Designing a minibinder for a transglycosylase SLT domain

How does a small protein cover a greasy surface that is interrupted by charges? This site on a transglycosylase SLT domain-containing protein from Gammaproteobacteria posed that problem. Its helices and loops mixed alanines, leucines and aromatic rings with arginines and exposed backbone. Burying hydrocarbon is generally favorable, but polar groups stripped of water need new partners.

Target sequence: MAIEAAAAAKAWGRLDLRFPMVFASEFQNASQESGLGVEELIAIARRESALSPSAVSEVGARGLMQLMPSTARLTARKHNYRYSRSRLMVPSYNTAVGALYYRDLLTRYEGNRLQALAAYNAGPNRVRRWINGDMSAARWVDTIPFKETREYVRAVMAYNVIYRLKAGKPAQLLSQAERDYQY

Starting binder, 71 residues: MDDDEIADESIYREVLRDFFGDDFPSSLSDESRQELEKFVRKLFKGGDVITEETMEKILKEIKKLKKRQKK

Here is the predicted structure of the unmutated complex.
């Protein structure tokens, strides 16, 4: 009991360094506005920017959730937000718009996170071409043609589990709907 | 059975790597790794809820397998 508790505490302590809980208020506000789980939003940001609000990709994706300016503009307009390119580097703005974009993707894929995350990374037009209705979730993820997207989907789903466990919340790898869906 | 393989197998391997880090499962023999894989697969099969207790069960199994390998 005590020895096992000490080993568990050491493993959990290593997670605090590798999976920091930063920008908590910004992600919590984005969670409230989007209706999405805070852990899922931070998991996306952990993968997209390593939680760096100043991140800019080679193609111009910006901030914590790596939003392209064109995507942010369309998302902001759809949800009656004032679009501001300069604020894409501001954590509260980036997470708010990013969460709404992810919510839009989730709505498009009927709540399926594997498909929505693939679309977040590779674009929804590409993901549409990968859905044939003939395979399990695990097989579908393993057969995503782009290695980056395949790794992205797996990583973000796993990060969500880690952040939920750190928050003392139960987690599932996939929802029942995600398990039962024919991809 | 194989057609009942865990739909989320590719994801749970990432969870284990994220939780246990590079040490996982560095000190286990091939036999012990296979046993651990079976144990973990049963814990994650069927959408079981993952909790702190789940991860502690896996830690306990790793320690048991290391002891059985002996030095």
């Amino acid at each position: 009991m005590a020895i096992e508790a000490a080993a568990a505490a050491k493993a959990w302590g290593r997670l605090d360094l590798r999976f920091p809980m930063v920008f908590a208020s910004e992600f919590q506000n984005a969670s409230q506005e989007s209706g999405l789980g805070v852990e899922e939003l931070i998991a996306i940001a952990r993968r997209e920017s390593a939680l760096s609000p100043s991140a800019v990709s080679e193609v111009g994706a910006r901030g914590l959730m790596q939003l392209m300016p064109s995507t942010a503009r369309l998302t902001a307009r759809k949800h009656n937000y004032r679009y501001s390119r300069s604020r894409l580097m501001v954590p509260s703005y980036n997470t708010a718009v990013g969460a709404l974009y992810y919510r839009d993707l989730l709505t498009r894929y009927e709540g399926n996170r594997l498909q929505a995350l693939a679309a977040y990374n590779a674009g929804p037009n590409r993901v549409r071409r990968w859905i044939n209705g003939d395979m399990s979730a695990a097989r579908w993820v393993d057969t995503i043609p782009f290695k980056e997207t395949r790794e992205y989907v797996r990583a973000v789903m796993a990060y969500n589990v880690i952040y939920r466990l750190k928050a003392g919340k139960p987690a599932q790898l996939l929802s029942q709907a995600e398990r039962d869906y024919q991809y | 059975m194989d057609d009942d393989e865990i739909a989320d197998e590719s994801i749970y391997r990432e969870v284990l790597r994220d939780f246990f880090g590079d040490d996982f499962p560095s000190s286990l023999s091939d036999e012990s790794r296979q046993e651990l894989e079976k144990f973990v697969r049963k814990l994650f099969k069927g959408g079981d809820v993952i909790t702190e207790e789940t991860m502690e069960k896996i830690l306990k199994e790793i320690k048991k397998l290391k002891k059985r390998q002996k030095k």

Every structure and outcome described here was computed, and none was measured.

In the starting model, the binder's first helix laid Ile11, Val15 and Phe19 against hydrophobic target side chains. Its Ile50 paired backbones with target Ala171, and its third helix lay near target Ala8 and Trp12. Each design made two changes to the parent sequence, meaning the best binder so far, so explanations that single out one change are inferences.

1. The pair p.Asp18Phe and p.Val49Ala was predicted to be severely damaging. In the parent sequence, Asp18 had hydrogen-bonded through its backbone to target Arg18 and rested against target Phe19, Tyr159 and Ile162, while Val49 touched target Pro170. The variant could not be placed reliably. A bulky ring may have crowded the first site, although the shortened loop side chain could also have mattered.

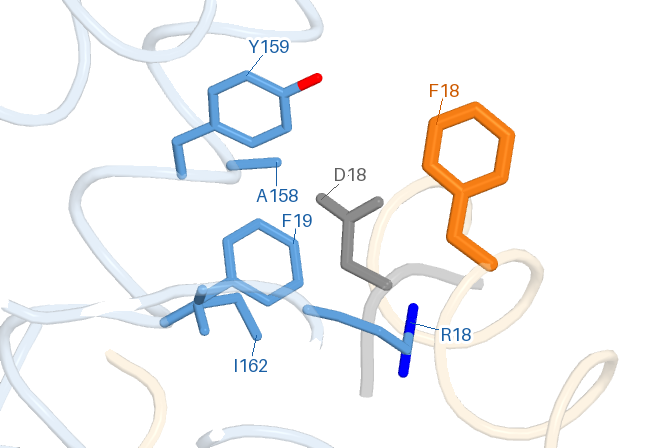
The p.Asp18Phe change laid onto the parent pose, with the old side chain gray, the new one orange, and target residues including Arg18, Phe19 and Tyr159 blue. Here and below, any dashes link polar atoms that lie close in one sampled model; the description keeps to bonds found in a majority of the models.

2. Combining p.Phe19Val with p.Phe20Trp was predicted to be very damaging. Binder Phe19 had covered target Ala11, Trp12 and Leu15, whereas Phe20 only grazed target Arg14. No dependable pose emerged, but a small, branched valine plausibly could not fill the space left by the ring.

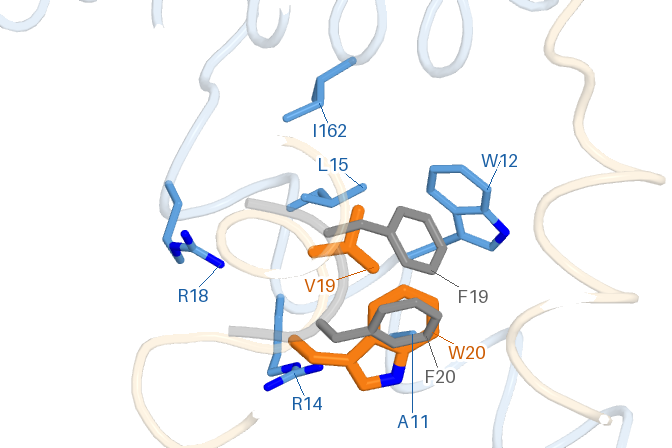
The p.Phe19Val and p.Phe20Trp changes beside target Trp12, Arg14 and Leu15.

3. Predictions rated p.Ala7Leu with p.Met55Arg as strongly damaging. Binder Ala7 had sat close enough to target Ala138 for a backbone hydrogen bond, and Met55 had leaned on target Leu165. The new arrangement was uncertain. Leucine may have been too large for the gap, or arginine too polar for its hydrophobic neighbor.

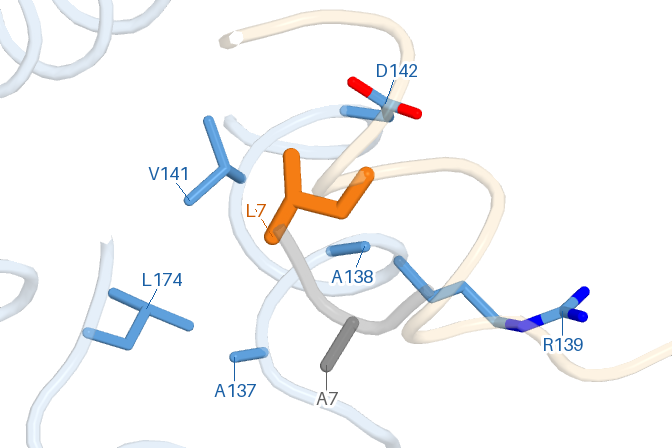
The p.Ala7Leu change laid onto the parent pose near target Ala138, Val141 and Leu174.

4. Together, p.Phe44Lys and p.Glu52Arg were predicted to be advantageous. Binder Phe44 had touched target Leu173, while lysine found no lasting partner. Arg52 kept glutamate's contact with target Trp12 and added a hydrogen bond to the backbone of target Leu165. That may explain the gain, since arginine can both lie along a ring and donate to a carbonyl. Elsewhere, binder Asp48 gained a salt bridge to target Arg179, and Glu56 a hydrogen bond to target Trp12. This design became the parent sequence.

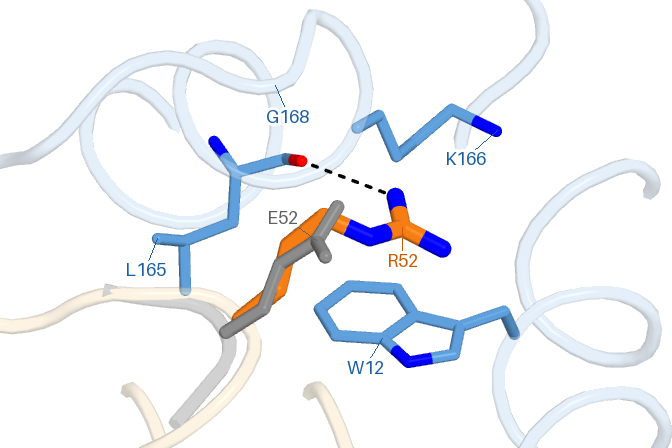
The p.Glu52Arg change with target Trp12, Leu165 and Lys166.

5. The changes p.Glu14Tyr and p.Phe19Trp were predicted to be tolerated, with no clear gain. Tyr14 lay against target Arg154 and Ala155, where glutamate had made little contact. Trp19 retained target Trp12, Leu15 and Ile162 and reached target Leu165, suggesting that a larger hydrophobic ring fitted. Losses at binder Asp18 and Glu56 may have offset these additions, and the parent sequence stayed.

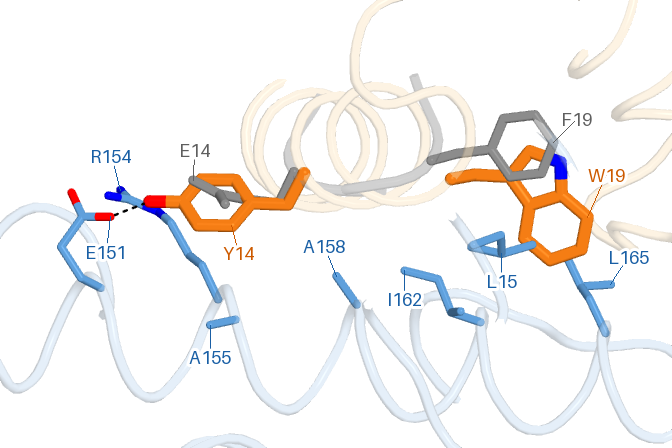
The p.Phe19Trp and p.Glu14Tyr changes among target Leu15, Arg154, Ala155 and Ile162.

6. A design carrying p.Ala7Val and p.Phe19Ile was predicted to be highly damaging. Valine still met target Ala138, but isoleucine held only target Trp12 and Leu15, giving up target Ala11 and Ile162. Binder Arg52 and Met55 also lost their links to target Leu165. Hydrophobicity without a ring's reach seemed insufficient at position 19.

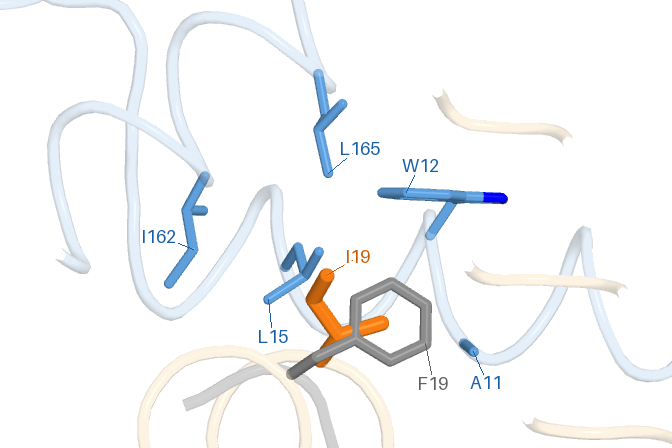
The p.Phe19Ile change with target Ala11, Trp12, Leu15 and Ile162.

7. The predicted effect of p.Ile11Phe with p.Phe19Glu was damaging. Phe11 reached target Leu114 and Arg154 but left target Ala158 and Leu174. Glu19 abandoned the hydrophobic patch for salt bridges with target Arg14 and Arg18. The binder shifted and its Val15 lost its packing, so the new charge pairs apparently did not repay the disruption.

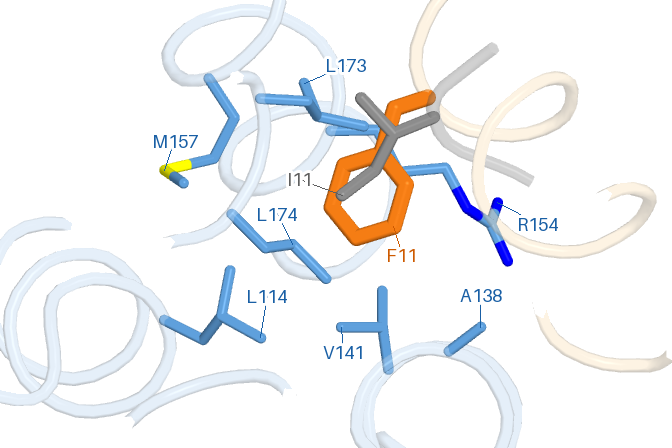
The p.Ile11Phe change among target Leu114, Arg154, Met157 and Leu173.

8. Introducing p.Ile6Phe and p.Gly21Gln was predicted to be damaging. Both positions had hardly engaged the target. Now Phe6 met target Ala138 and Asp142, and Gln21 hydrogen-bonded to target Arg18. However, binder Asp18, Phe19 and Val49 each lost some packing. Glycine's flexibility may have helped seat the end of the first helix.

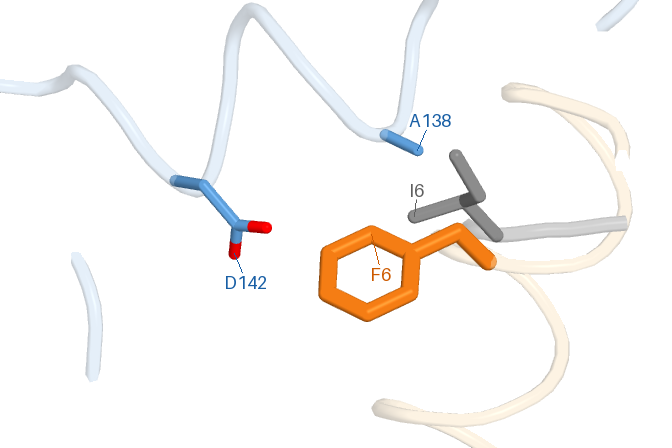
The p.Ile6Phe change beside target Ala138 and Asp142.

9. The substitutions p.Phe19Leu and p.Met55Leu were predicted to be severely damaging. Leu55 preserved methionine's contacts with target Trp12 and Leu165, but Leu19, like isoleucine, missed target Ala11 and Ile162. Binder Ile50 and Arg52 also lost their hold on target Leu165. This again pointed to the missing ring, though a branched residue at position 55 could have disturbed its neighbors.

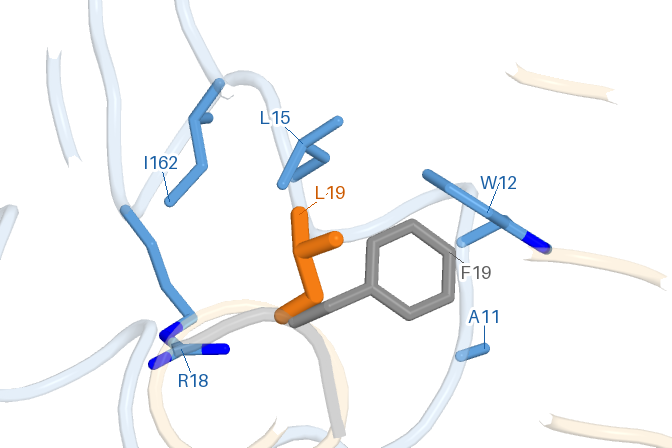
The p.Phe19Leu change with target Ala11, Trp12, Leu15 and Ile162.

10. In the predictions, p.Asp8Asn with p.Asp18Glu was tolerated, leaving the design about level with the parent sequence. Asn8 stayed on target Leu173 but lost the salt bridge to target Arg179. The longer Glu18 kept aspartate's packing and formed a salt bridge with target Arg18. One charge pair may have compensated for the other. Neither change was kept.

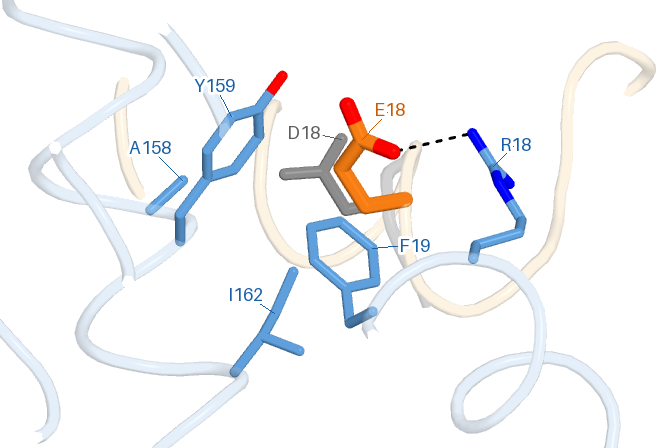
The p.Asp18Glu change near target Arg18, Phe19 and Tyr159.

11. Pairing p.Tyr12Ile with p.Phe19Tyr was predicted to be damaging. Position 12 still touched target Leu173. Tyr19 made a backbone hydrogen bond to target Arg18, but of phenylalanine's packing partners it kept only target Leu15. Its hydroxyl, which is costly to bury, may have turned the ring away from the patch.

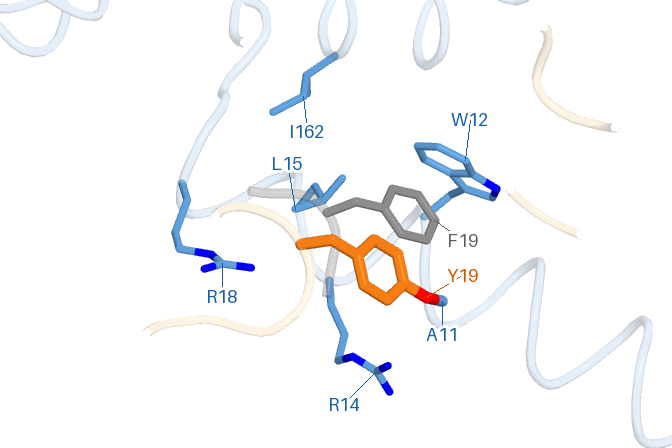
The p.Phe19Tyr change with target Trp12, Leu15 and Arg18.

12. The design with p.Asp48Ala and p.Lys63His was computed to be damaging. Alanine could not maintain binder Asp48's salt bridge to target Arg179, while position 63 only brushed the target before and after. The lost charge pair was the likelier cause.

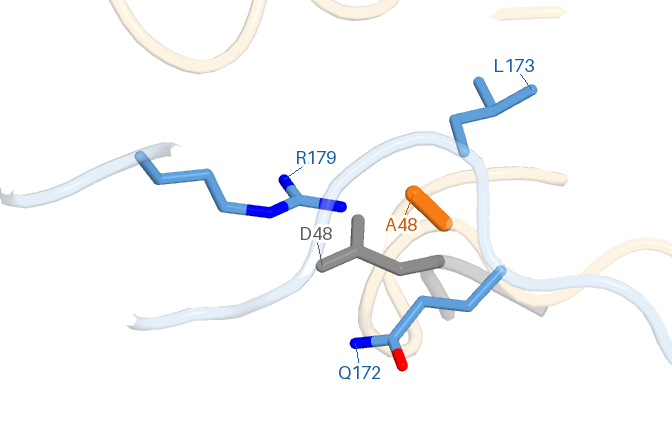
The p.Asp48Ala change beside target Gln172, Leu173 and Arg179.

13. A strongly damaging effect was predicted for p.Asp3His with p.Lys63Phe. His3 loosened aspartate's contact with target Ser136, while Phe63 settled on target Ala7, which lysine had only skimmed. Binder Lys60 also lost its salt bridge to target Glu4. These modest differences did not readily explain so large a setback.

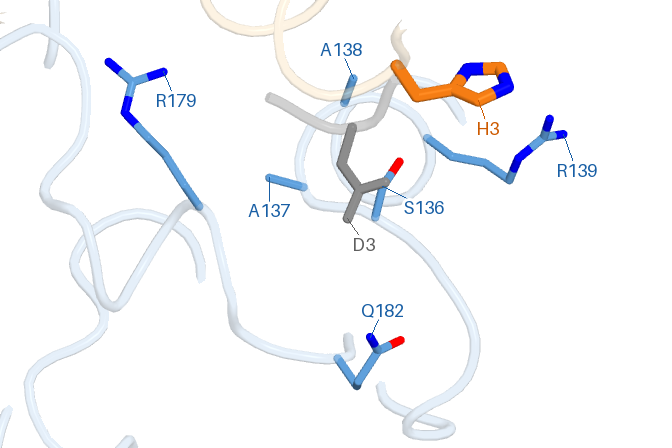
The p.Asp3His change near target Ser136, Ala138 and Arg139.

14. Making p.Asp18Val and p.Ile50Gln was predicted to be damaging. Val18 reproduced aspartate's contacts. Gln50, however, lost both isoleucine's packing against target Leu165 and Leu173 and its backbone bond to target Ala171, and the binder moved. A polar amide was probably a poor match for those leucines.

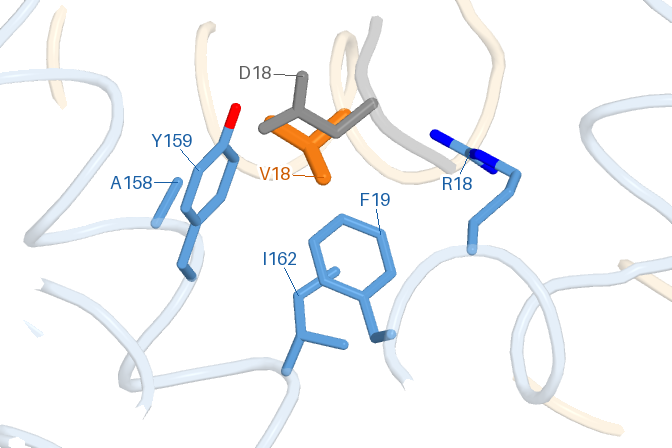
The p.Asp18Val change with target Arg18, Phe19, Tyr159 and Ile162.

15. The combination of p.Ile11Leu and p.Lys60Tyr was predicted to be advantageous. Leu11 kept target Leu173 and Leu174 while exchanging target Met157 and Ala158 for target Arg154. Tyr60 still lay against target Glu4, replacing lysine's salt bridge with a hydrogen bond to that residue's backbone. Binder Glu14 and Leu59 gained packing with target Arg154 and Ala11, respectively. Leucine's helical preference and tyrosine's broad surface may have helped both helices settle. This became the parent sequence.

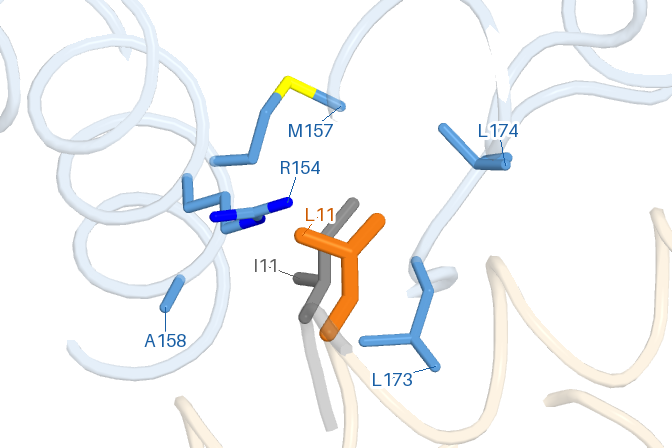
The p.Ile11Leu change among target Arg154, Met157, Leu173 and Leu174.

16. Adding p.Gly21Gln and p.Ile50Val was predicted to be very damaging. Gln21 pressed against target Arg18, which glycine had scarcely reached. Val50 retained the backbone bond to target Ala171 but fell short of target Leu173, and binder Asp3, Ile6 and Asp18 lost contacts too. Both a shorter side chain at 50 and a stiffer turn at 21 could have contributed.

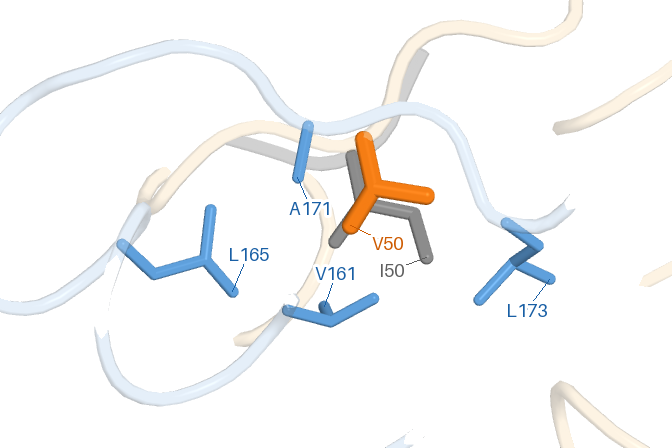
The p.Ile50Val change with target Leu165, Ala171 and Leu173.

17. With p.Thr51Ser as its partner, p.Gly21Gln was predicted to be damaging. Gln21 gained a hydrogen bond to target Arg18, and position 51 remained marginal, but binder Ile6 and Leu59 lost packing against target Ala138 and Ala11. Every design containing Gln21 had fallen behind, which suggested a preference for glycine, although that change was never tested alone.

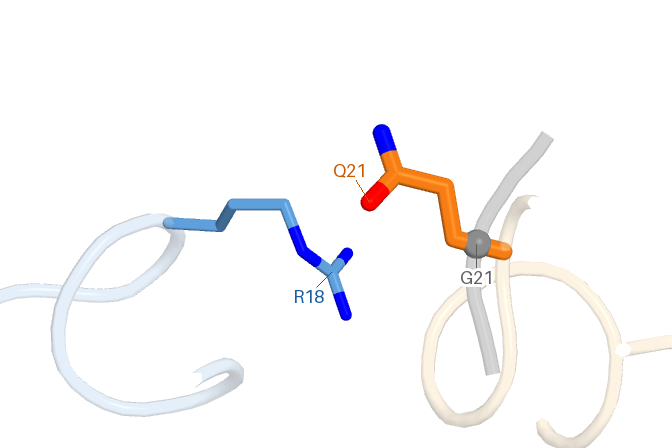
The p.Gly21Gln change beside target Arg18.

The best overall was design 15, which carried p.Ile11Leu, p.Phe44Lys, p.Glu52Arg and p.Lys60Tyr. It was predicted to be far better than the start, with a confidently modelled interface.

Final sequence: MDDDEIADESLYREVLRDFFGDDFPSSLSDESRQELEKFVRKLKKGGDVITRETMEKILYEIKKLKKRQKK

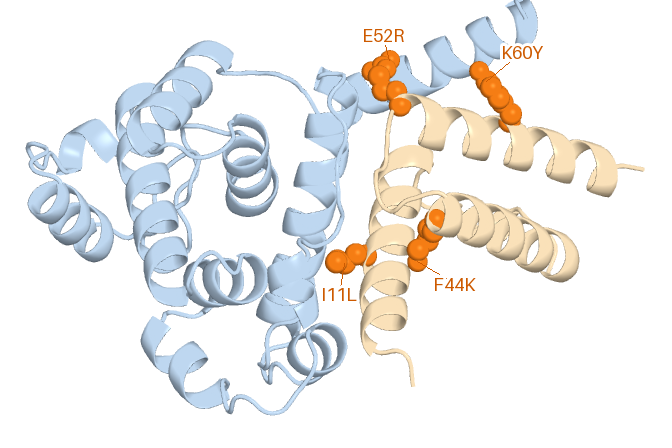
The final complex, with the target pale blue, the binder pale orange and the side chains that differ from the start as orange spheres.

The predictions favored a binder with a large, nonpolar ring at position 19, covering target Trp12, Leu15 and Ile162. Phenylalanine served, and tryptophan was tolerated. They also favored isoleucine at 50, spanning target Leu165 and Leu173 while its backbone paired with target Ala171. A small Ala7 and hydrophobic Leu11, Val15 and Met55 completed the binder's main packing.

Around those contacts, the favored design used Arg52 and Tyr60 to hydrogen-bond to target backbone, Asp8 and Asp48 to pair with target Arg179, and an acidic residue at 18. With the caution that changes always came in pairs, the predictions argued against aliphatic or polar residues at 19, a shorter or polar residue at 50, extra bulk at 7, a ring at 18 and glutamine in place of Gly21. New contacts at the rim generally did not make up for disturbed hydrophobic packing.